Scientist: The target is phosphoribosyl-ATP pyrophosphatase: MPENDIFKKLFAVLESRKSAEPSSSYVASLYANGTEKINSKITEEASEVCEAAMETDKKHLVHEICDLIFHTLVLAEHREITLSEIEAELARRFGTSGIEEKVSRPVKKDAAHKENKENNNAS

The starting binder is a nanobody, numbered sequentially along its chain: QWQLVESGGGLVQAGGSLRLSCTASGFTVSSYNMGWYRQTAGNEREWVAFIQDDGSTNYADSVKGRFTISRDNAKNTVYLQMNSLKPEDTAVYYCATVEIRNKFSNDVKYYWGQGTPVTVSS

Predicted structure:
């Protein structure tokens, strides 16, 4: 079933590019130039998604969404974040982890569980 | 018609310096990724240095710290400054445009110059 998982295939490609020459691999050039370059591509692609969303060409919007996804996954691979880690975080948000089986221990700070450091900056 | 013309090659003693030039016509160098490559008899071309359209640069390990790629957009020219030259730097040096045709693969299209020979003697 997961054998046709396109994200698994994509991660394998991204990993293989860590040893490729920057002049012959787009992804290798991103790795060689580092996090700032990858971040700039993410920002650029996010802008292009928003612009495409104001147009009627759905095919163009899908293209830009895929470019944004692609570059965020390049960042993840560059910082050694695995597909399994991303999947685990998404699953946690759906409540499909082992927490569902559980018996919650009484914690003095149930609010602390929900109090996850809301002090991040929105952008 | 696109054209790339390398110049500046020649004979130089080990430890010396040389600057190669690659002048383009028919297109604007700052709109493309550009690279320097070198080739010795009987071997495949070896990547040396790369400059992207946004100005980012990368180098092969064998030349890092000794070679610098740059460009002058007003002259439509890419340069390779070669310092601390060694006999193993002896090769024909080629300039090329480098078009990566697929972000997922190593599918690259090159447009090559004619090459300029460099000989480093001891």
């Amino acid at each position: 079933m997961p054998e046709n998982d396109i994200f698994k295939k994509l991660f394998a490609v991204l990993e293989s590019r860590k040893s490729a020459e920057p002049s012959s691999s787009y992804v290798a050039s991103l790795y060689a130039n580092g996090t700032e370059k990858i971040n700039s591509k993410i920002t650029e692609e996010a802008s292009e998604v928003c612009e495409a969303a104001m147009e009627t060409d759905k095919k163009h919007l899908v293209h830009e969404i895929c470019d944004l996804i692609f570059h965020t996954l390049v960042l993840a691979e560059h910082r050694e974040i695995t597909l399994s880690e991303i999947e685990a975080e998404l699953a946690r948000r759906f409540g499909t982890s082992g927490i569902e089986e559980k018996v919650s221990r009484p914690v003095k700070k149930d609010a602390a569980h929900k109090e996850n450091k809301e002090n991040n900056n929105a952008s | 018609q696109w054209q790339l013309v390398e110049s500046g090659g020649g004979l130089v003693q080990a430890g010396g310096s040389l600057r190669l030039s690659c002048t383009a016509s028919g297109f604007t160098v700052s709109s493309y990724n550009m690279g320097w490559y070198r080739q010795t008899a009987g071997n495949e071309r070896e990547w040396v240095a790369f400059i992207q359209d946004d100005g980012s640069t990368n180098y092969a390990d064998s030349v890092k710290g000794r070679f610098t790629i740059s460009r002058d957009n007003a002259k439509n020219t890419v340069y390779l400054q070669m310092n601390s030259l060694k006999p193993e730097d002896t090769a024909v040096y080629y300039c090329a445009t480098v078009e990566i045709r697929n972000k997922f693969s190593n599918d690259v299209k090159y447009y090559w110059g004619q090459g300029t020979p460099v000989t480093v003697s001891s």

Colleague: Every structure and outcome here comes from a prediction model, and none is confirmed by experiment.

Scientist: What does Phe104Val+Tyr110Phe do in the binder's CDR3 loop?

Colleague: Predicted affinity is about unchanged, so the starting design remains the incumbent. Valine keeps the old ring's packing against target Leu10 and Phe70, along with the backbone hydrogen bond to target Arg17. Binder Tyr110 only grazes target Ser24, and phenylalanine there finds no lasting partner.

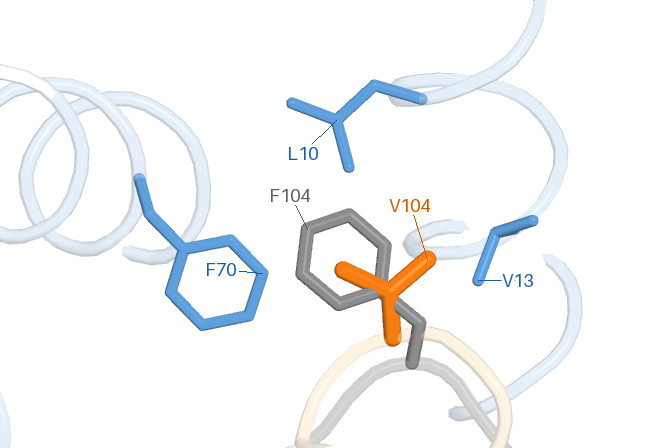
Phe104Val is shown with the old side chain gray, the new one orange, and target Leu10, Val13 and Phe70 blue. The close-ups each come from a single predicted structure, whose polar contacts are dashed; the discussion ignores those that don't recur across predictions.

Scientist: And Val108Met, in the same loop?

Colleague: It is a far poorer predicted binder. Valine rests against target Ser24, whereas with methionine the model cannot place the binder reliably. The longer side chain may not fit against this target loop.

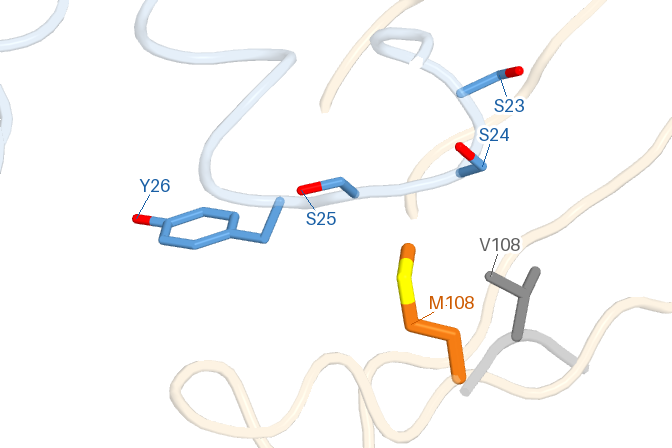
Val108Met appears beside target Ser23, Ser24, Ser25 and Tyr26.

Scientist: What about Phe50Thr+Ser105Trp, spanning CDR2 and CDR3?

Colleague: The predicted effect is strongly negative. Binder Phe50 lies against target Pro22 and Ser23, while Ser105 skims target Arg17 and Ser24. The variant has no trustworthy docking, which could reflect the lost ring, the added bulk or both.

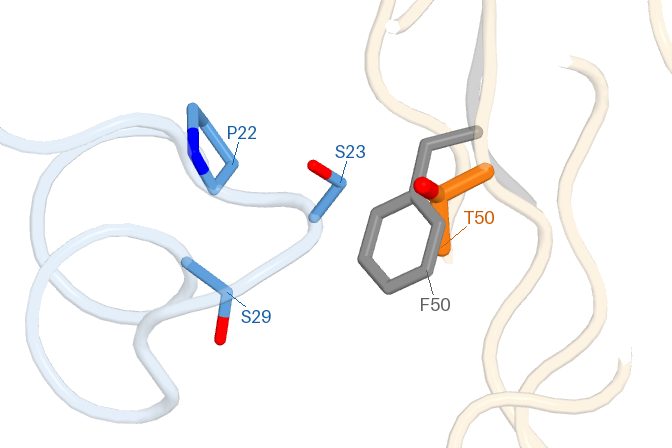
Phe50Thr is drawn with target Pro22, Ser23 and Ser29.

Scientist: How does Tyr110Arg fare in CDR3?

Colleague: Predicted affinity increases, and this becomes the incumbent. Where tyrosine hardly reaches target Ser24, arginine hydrogen-bonds to it and to the backbone of target Ser23. A long, flexible hydrogen-bond donor seems well suited to this oxygen-rich loop.

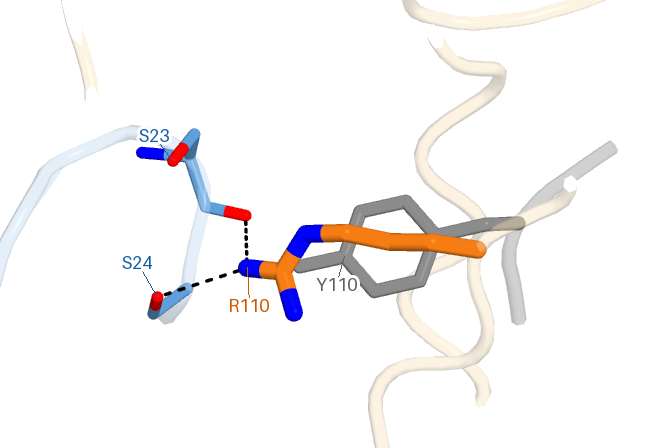
Tyr110Arg is shown near target Ser23 and Ser24.

Scientist: What happens with Val108Ser?

Colleague: It is much less likely to bind, by the model. Valine's packing on target Ser24 gives way to an uncertain placement of the whole binder. Since both serine and methionine fare badly, I infer a preference for a compact, branched, nonpolar side chain.

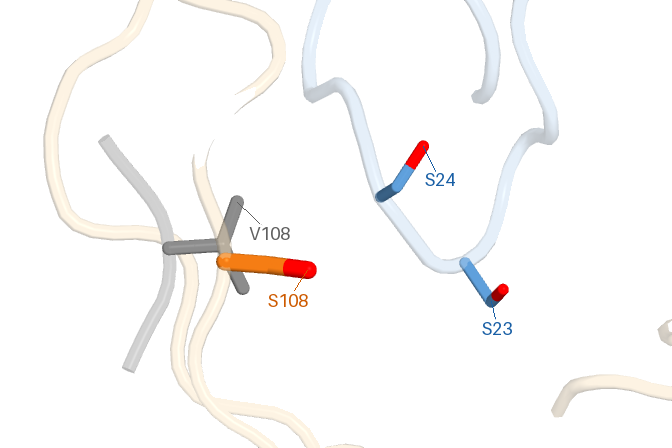
Val108Ser appears with target Ser23 and Ser24.

Scientist: And Gln52Arg in CDR2?

Colleague: It is far inferior by the score. Glutamine lightly touches target Ser29, Asn33 and Lys37, and arginine yields no dependable complex. Crowding, or a positive charge close to that lysine, may be responsible.

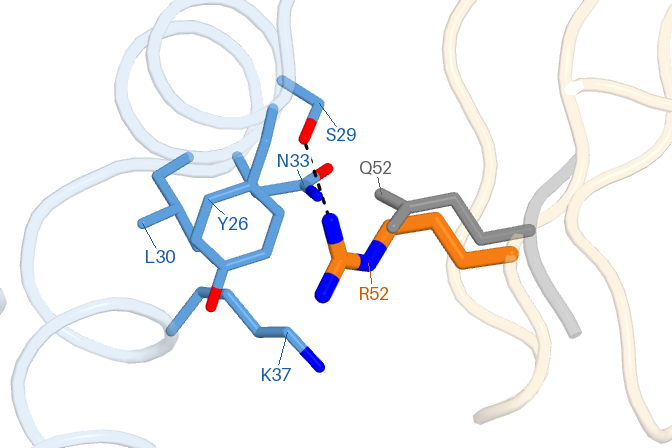
Gln52Arg is drawn among target residues including Ser29, Asn33 and Lys37.

Scientist: What does the round with Asn58Phe, also in CDR2, give?

Colleague: The predicted effect is neutral, and the incumbent stays. Asparagine packs against target Pro22 and hydrogen-bonds to Asn33. Phenylalanine loses that bond but spreads over target Pro22, Ser29, Ala32 and Asn33, while binder Gln52 gains a hydrogen bond to Ser29. The gains and the loss may cancel.

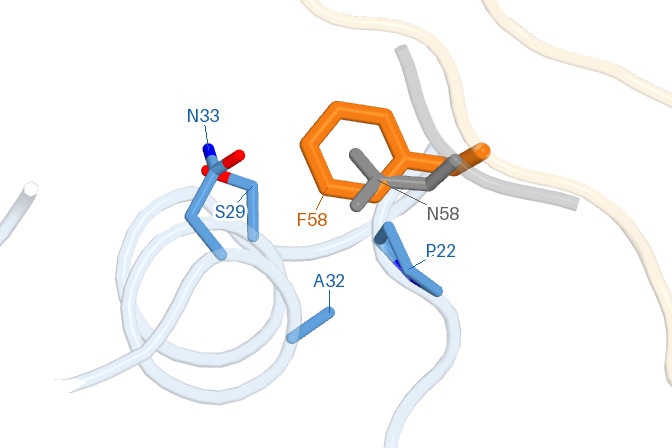
Asn58Phe is shown with target Pro22, Ser29, Ala32 and Asn33.

Scientist: How about Ser56Gly+Ser105Phe, in CDR2 and CDR3?

Colleague: Predicted affinity decreases sharply. In the incumbent, Ser56 hydrogen-bonds to target Lys37 and Ser105 brushes target Arg17, but the variant cannot be positioned with confidence. Both pairs with an aromatic at 105 fare badly, though neither isolates that substitution.

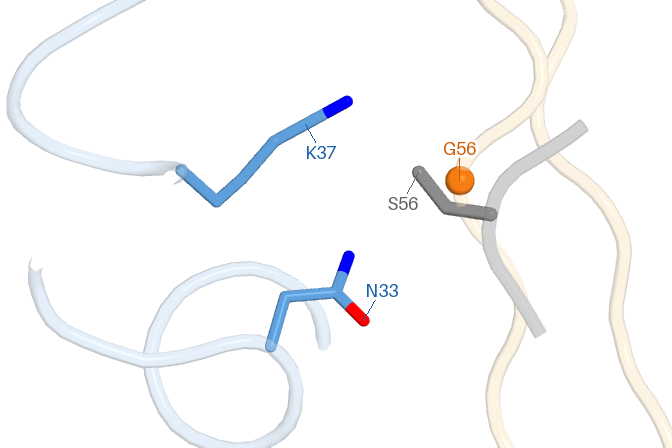
Ser56Gly appears near target Asn33 and Lys37.

Scientist: And Ser105Gln alone?

Colleague: It is about level by the score and is not carried forward. Glutamine, like serine, makes only glancing contact with target Arg17, so this position appears to tolerate a longer polar side chain without profiting from it.

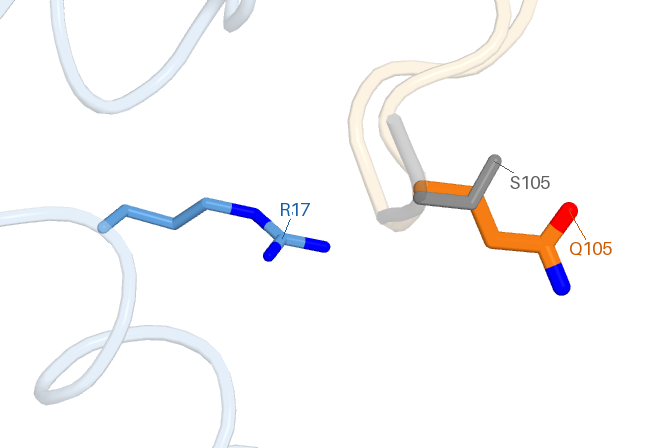
Ser105Gln is drawn beside target Arg17.

Scientist: What does Lys103Pro do in CDR3?

Colleague: It makes a poorer predicted binder. Both residues pack against target Tyr26 and Phe70, so the local contacts don't explain it. Binder Ser56 loses its hydrogen bond to target Lys37, and proline's rigid backbone might also strain the loop.

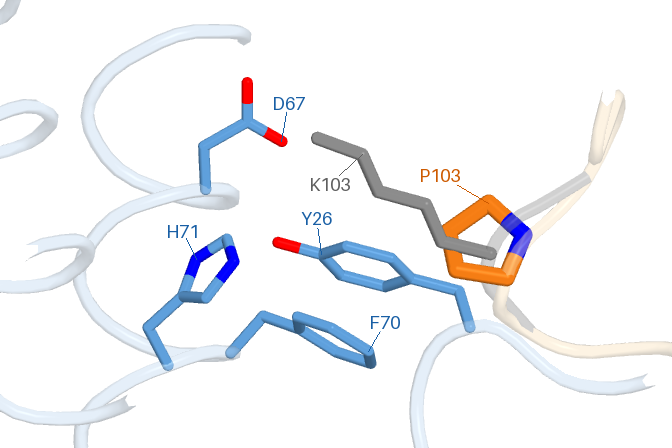
Lys103Pro is shown with target Tyr26, Asp67, Phe70 and His71.

Scientist: And Asn106Gly, further along that loop?

Colleague: The predicted effect is positive, making this the new incumbent. Asparagine hydrogen-bonds to target Arg17, while glycine merely grazes Arg17, Ser24 and Ser25. Binder Arg110 trades its hydrogen bond to target Ser24 for one to Ser23 and a salt bridge with Glu21. Binder Trp47 loses its packing on target Ser23, and binder Ser56 its bond to target Lys37. With such mixed changes, I can only suggest that glycine lets the loop settle more comfortably.

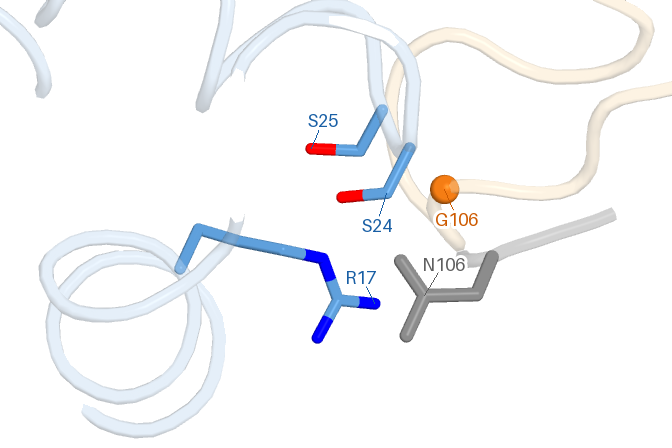
Asn106Gly appears with target Arg17, Ser24 and Ser25.

Scientist: What comes of Ile100Trp+Phe104Tyr, both in CDR3?

Colleague: The pair is superior by the score and becomes the incumbent. Isoleucine packs only against target Tyr26, whereas tryptophan's broad ring system covers Ser23, Ser25, Tyr26 and Ser29. It also hydrogen-bonds to the Ser23 backbone, which binder Arg110 ceases to do. Tyr104 retains the packing on target Leu10 and Phe70 and adds a backbone hydrogen bond to Arg17. Binder Lys103 gains a salt bridge with target Asp67 and packing on His71. Neither substitution can be credited separately.

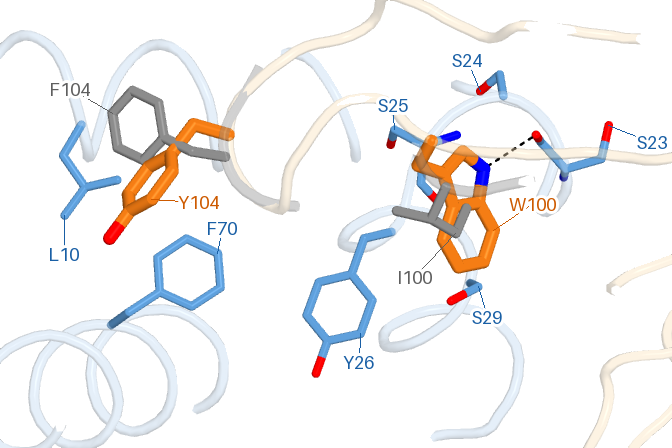
Ile100Trp+Phe104Tyr is drawn with target residues including Leu10, Ser23, Tyr26 and Phe70.

Scientist: How does Glu99Val+Arg110Tyr fare in the same loop?

Colleague: Predicted affinity holds about steady, so the incumbent stands. Neither residue at 99 has a consistent target contact. Tyrosine exchanges the salt bridge with target Glu21 for faint contact with Glu21, Ser23 and Ser24. Binder Val98 comes off target Ser23, and binder Lys103 loses target Asp67 and His71. The contacts don't explain why this costs so little.

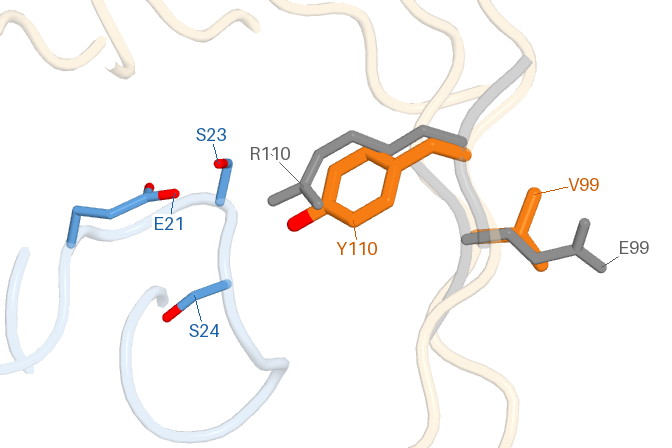
Glu99Val+Arg110Tyr is shown with target Glu21, Ser23 and Ser24.

Scientist: What about Phe50Tyr in CDR2?

Colleague: Predicted affinity decreases. Tyrosine keeps target Pro22 and Ser23 and reaches Ser29, and binder Arg110 regains its bond to the Ser23 backbone. However, binder Trp100 stops packing on Ser23, and Lys103 loses target Asp67 and His71. The added hydroxyl may disturb the neighbouring fit.

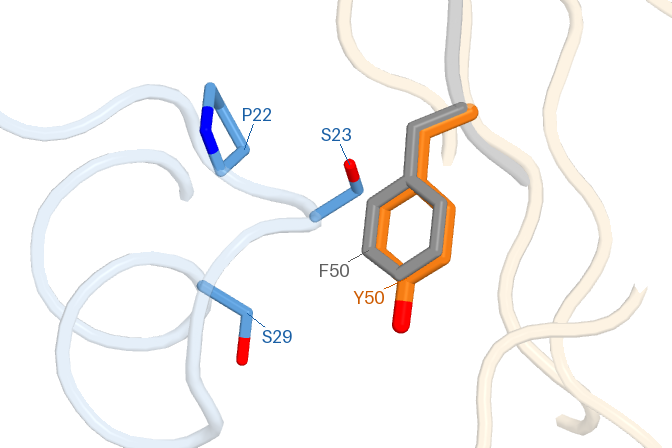
Phe50Tyr appears beside target Pro22, Ser23 and Ser29.

Scientist: And Trp100Lys in CDR3?

Colleague: That design is far less likely to bind, by the model. Tryptophan spans target Ser23, Ser25, Tyr26 and Ser29, while lysine leaves no credible binding arrangement. A slender, charged chain probably cannot replace the nonpolar surface of tryptophan or the earlier isoleucine.

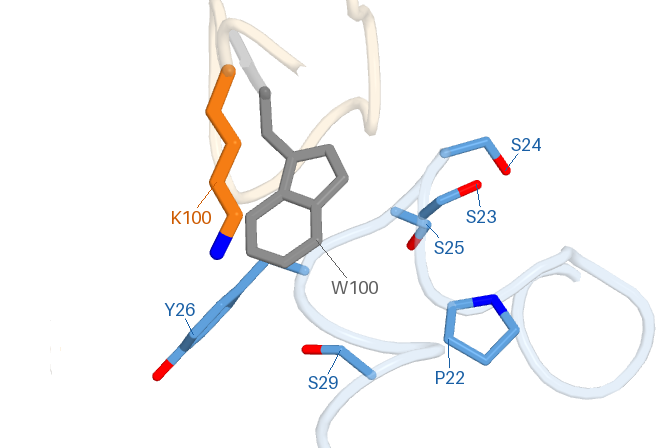
Trp100Lys is drawn with target residues including Ser23, Ser25, Tyr26 and Ser29.

Scientist: What does Phe50Val do?

Colleague: It is much inferior by the score. Valine loses the ring's packing on target Pro22 and scarcely reaches Ser23. Binder Trp47 picks up packing on Ser23 as Trp100 loses it, and Lys103 again parts from target Asp67 and His71. Being nonpolar seems insufficient without the ring's reach.

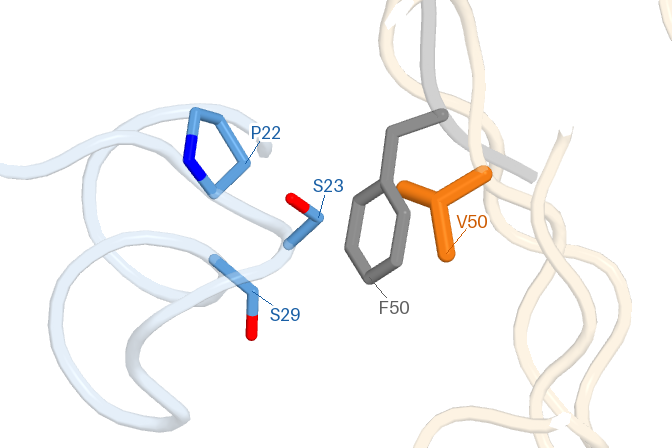
Phe50Val is shown near target Pro22, Ser23 and Ser29.

Scientist: And the round with Phe50Thr+Asn58Trp, both in CDR2?

Colleague: The predicted effect is large and negative. Both original residues rest on target Pro22, and Asn58 hydrogen-bonds to target Asn33, but the variant's placement is too uncertain to describe. Losing the ring at 50 is a plausible cause, given the valine result, although tryptophan may contribute.

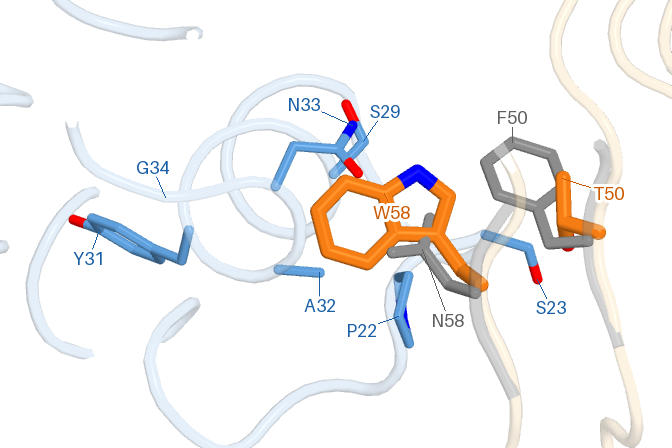
Phe50Thr+Asn58Trp is laid onto the earlier design's pose, with target residues including Pro22, Ser23 and Asn33.

Scientist: Which design is best overall?

Colleague: The one carrying Ile100Trp+Phe104Tyr+Asn106Gly+Tyr110Arg is a far better predicted binder than the start, with moderate confidence in its modelled interface. Its sequence is: QWQLVESGGGLVQAGGSLRLSCTASGFTVSSYNMGWYRQTAGNEREWVAFIQDDGSTNYADSVKGRFTISRDNAKNTVYLQMNSLKPEDTAVYYCATVEWRNKYSGDVKRYWGQGTPVTVSS

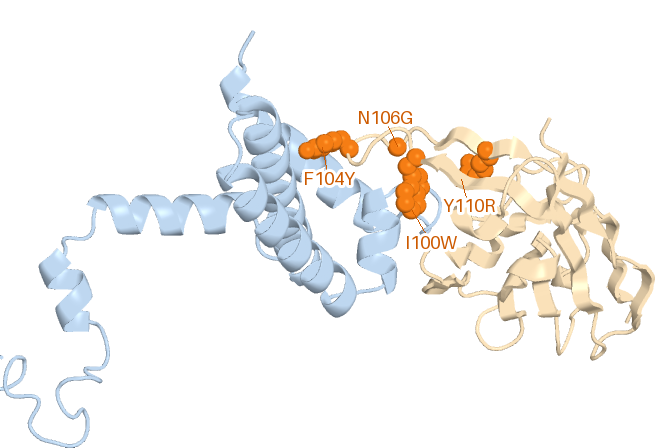
The final complex has the target pale blue, the binder pale orange, and side chains that differ from the start as orange spheres.

Scientist: So what does this target want from a binder?

Colleague: The predictions favor aromatic packing along the target stretch from Glu21 to Ser29, supplied by the binder's framework Trp47, Phe50 and Trp100. Binder Tyr37 adds a hydrogen bond to target Ser23, and Val98 packs against it. On the target helices, binder Lys103 lies against Tyr26, Phe70 and His71 and pairs with Asp67, while Tyr104 covers Leu10 and Phe70, although a ring there may be dispensable. Binder Asp54 and Asn58 provide polar partners for target Lys37 and Asn33.

The predictions also favor a compact valine at binder position 108, glycine at 106 and arginine at 110, though tyrosine at 110 later ties when paired with Glu99Val. They argue against shrinking Phe50 or giving it a hydroxyl, against methionine or serine at 108, and against arginine at 52, lysine at 100 or proline at 103. Aromatics at 105 are suspect too, but only on the evidence of paired substitutions.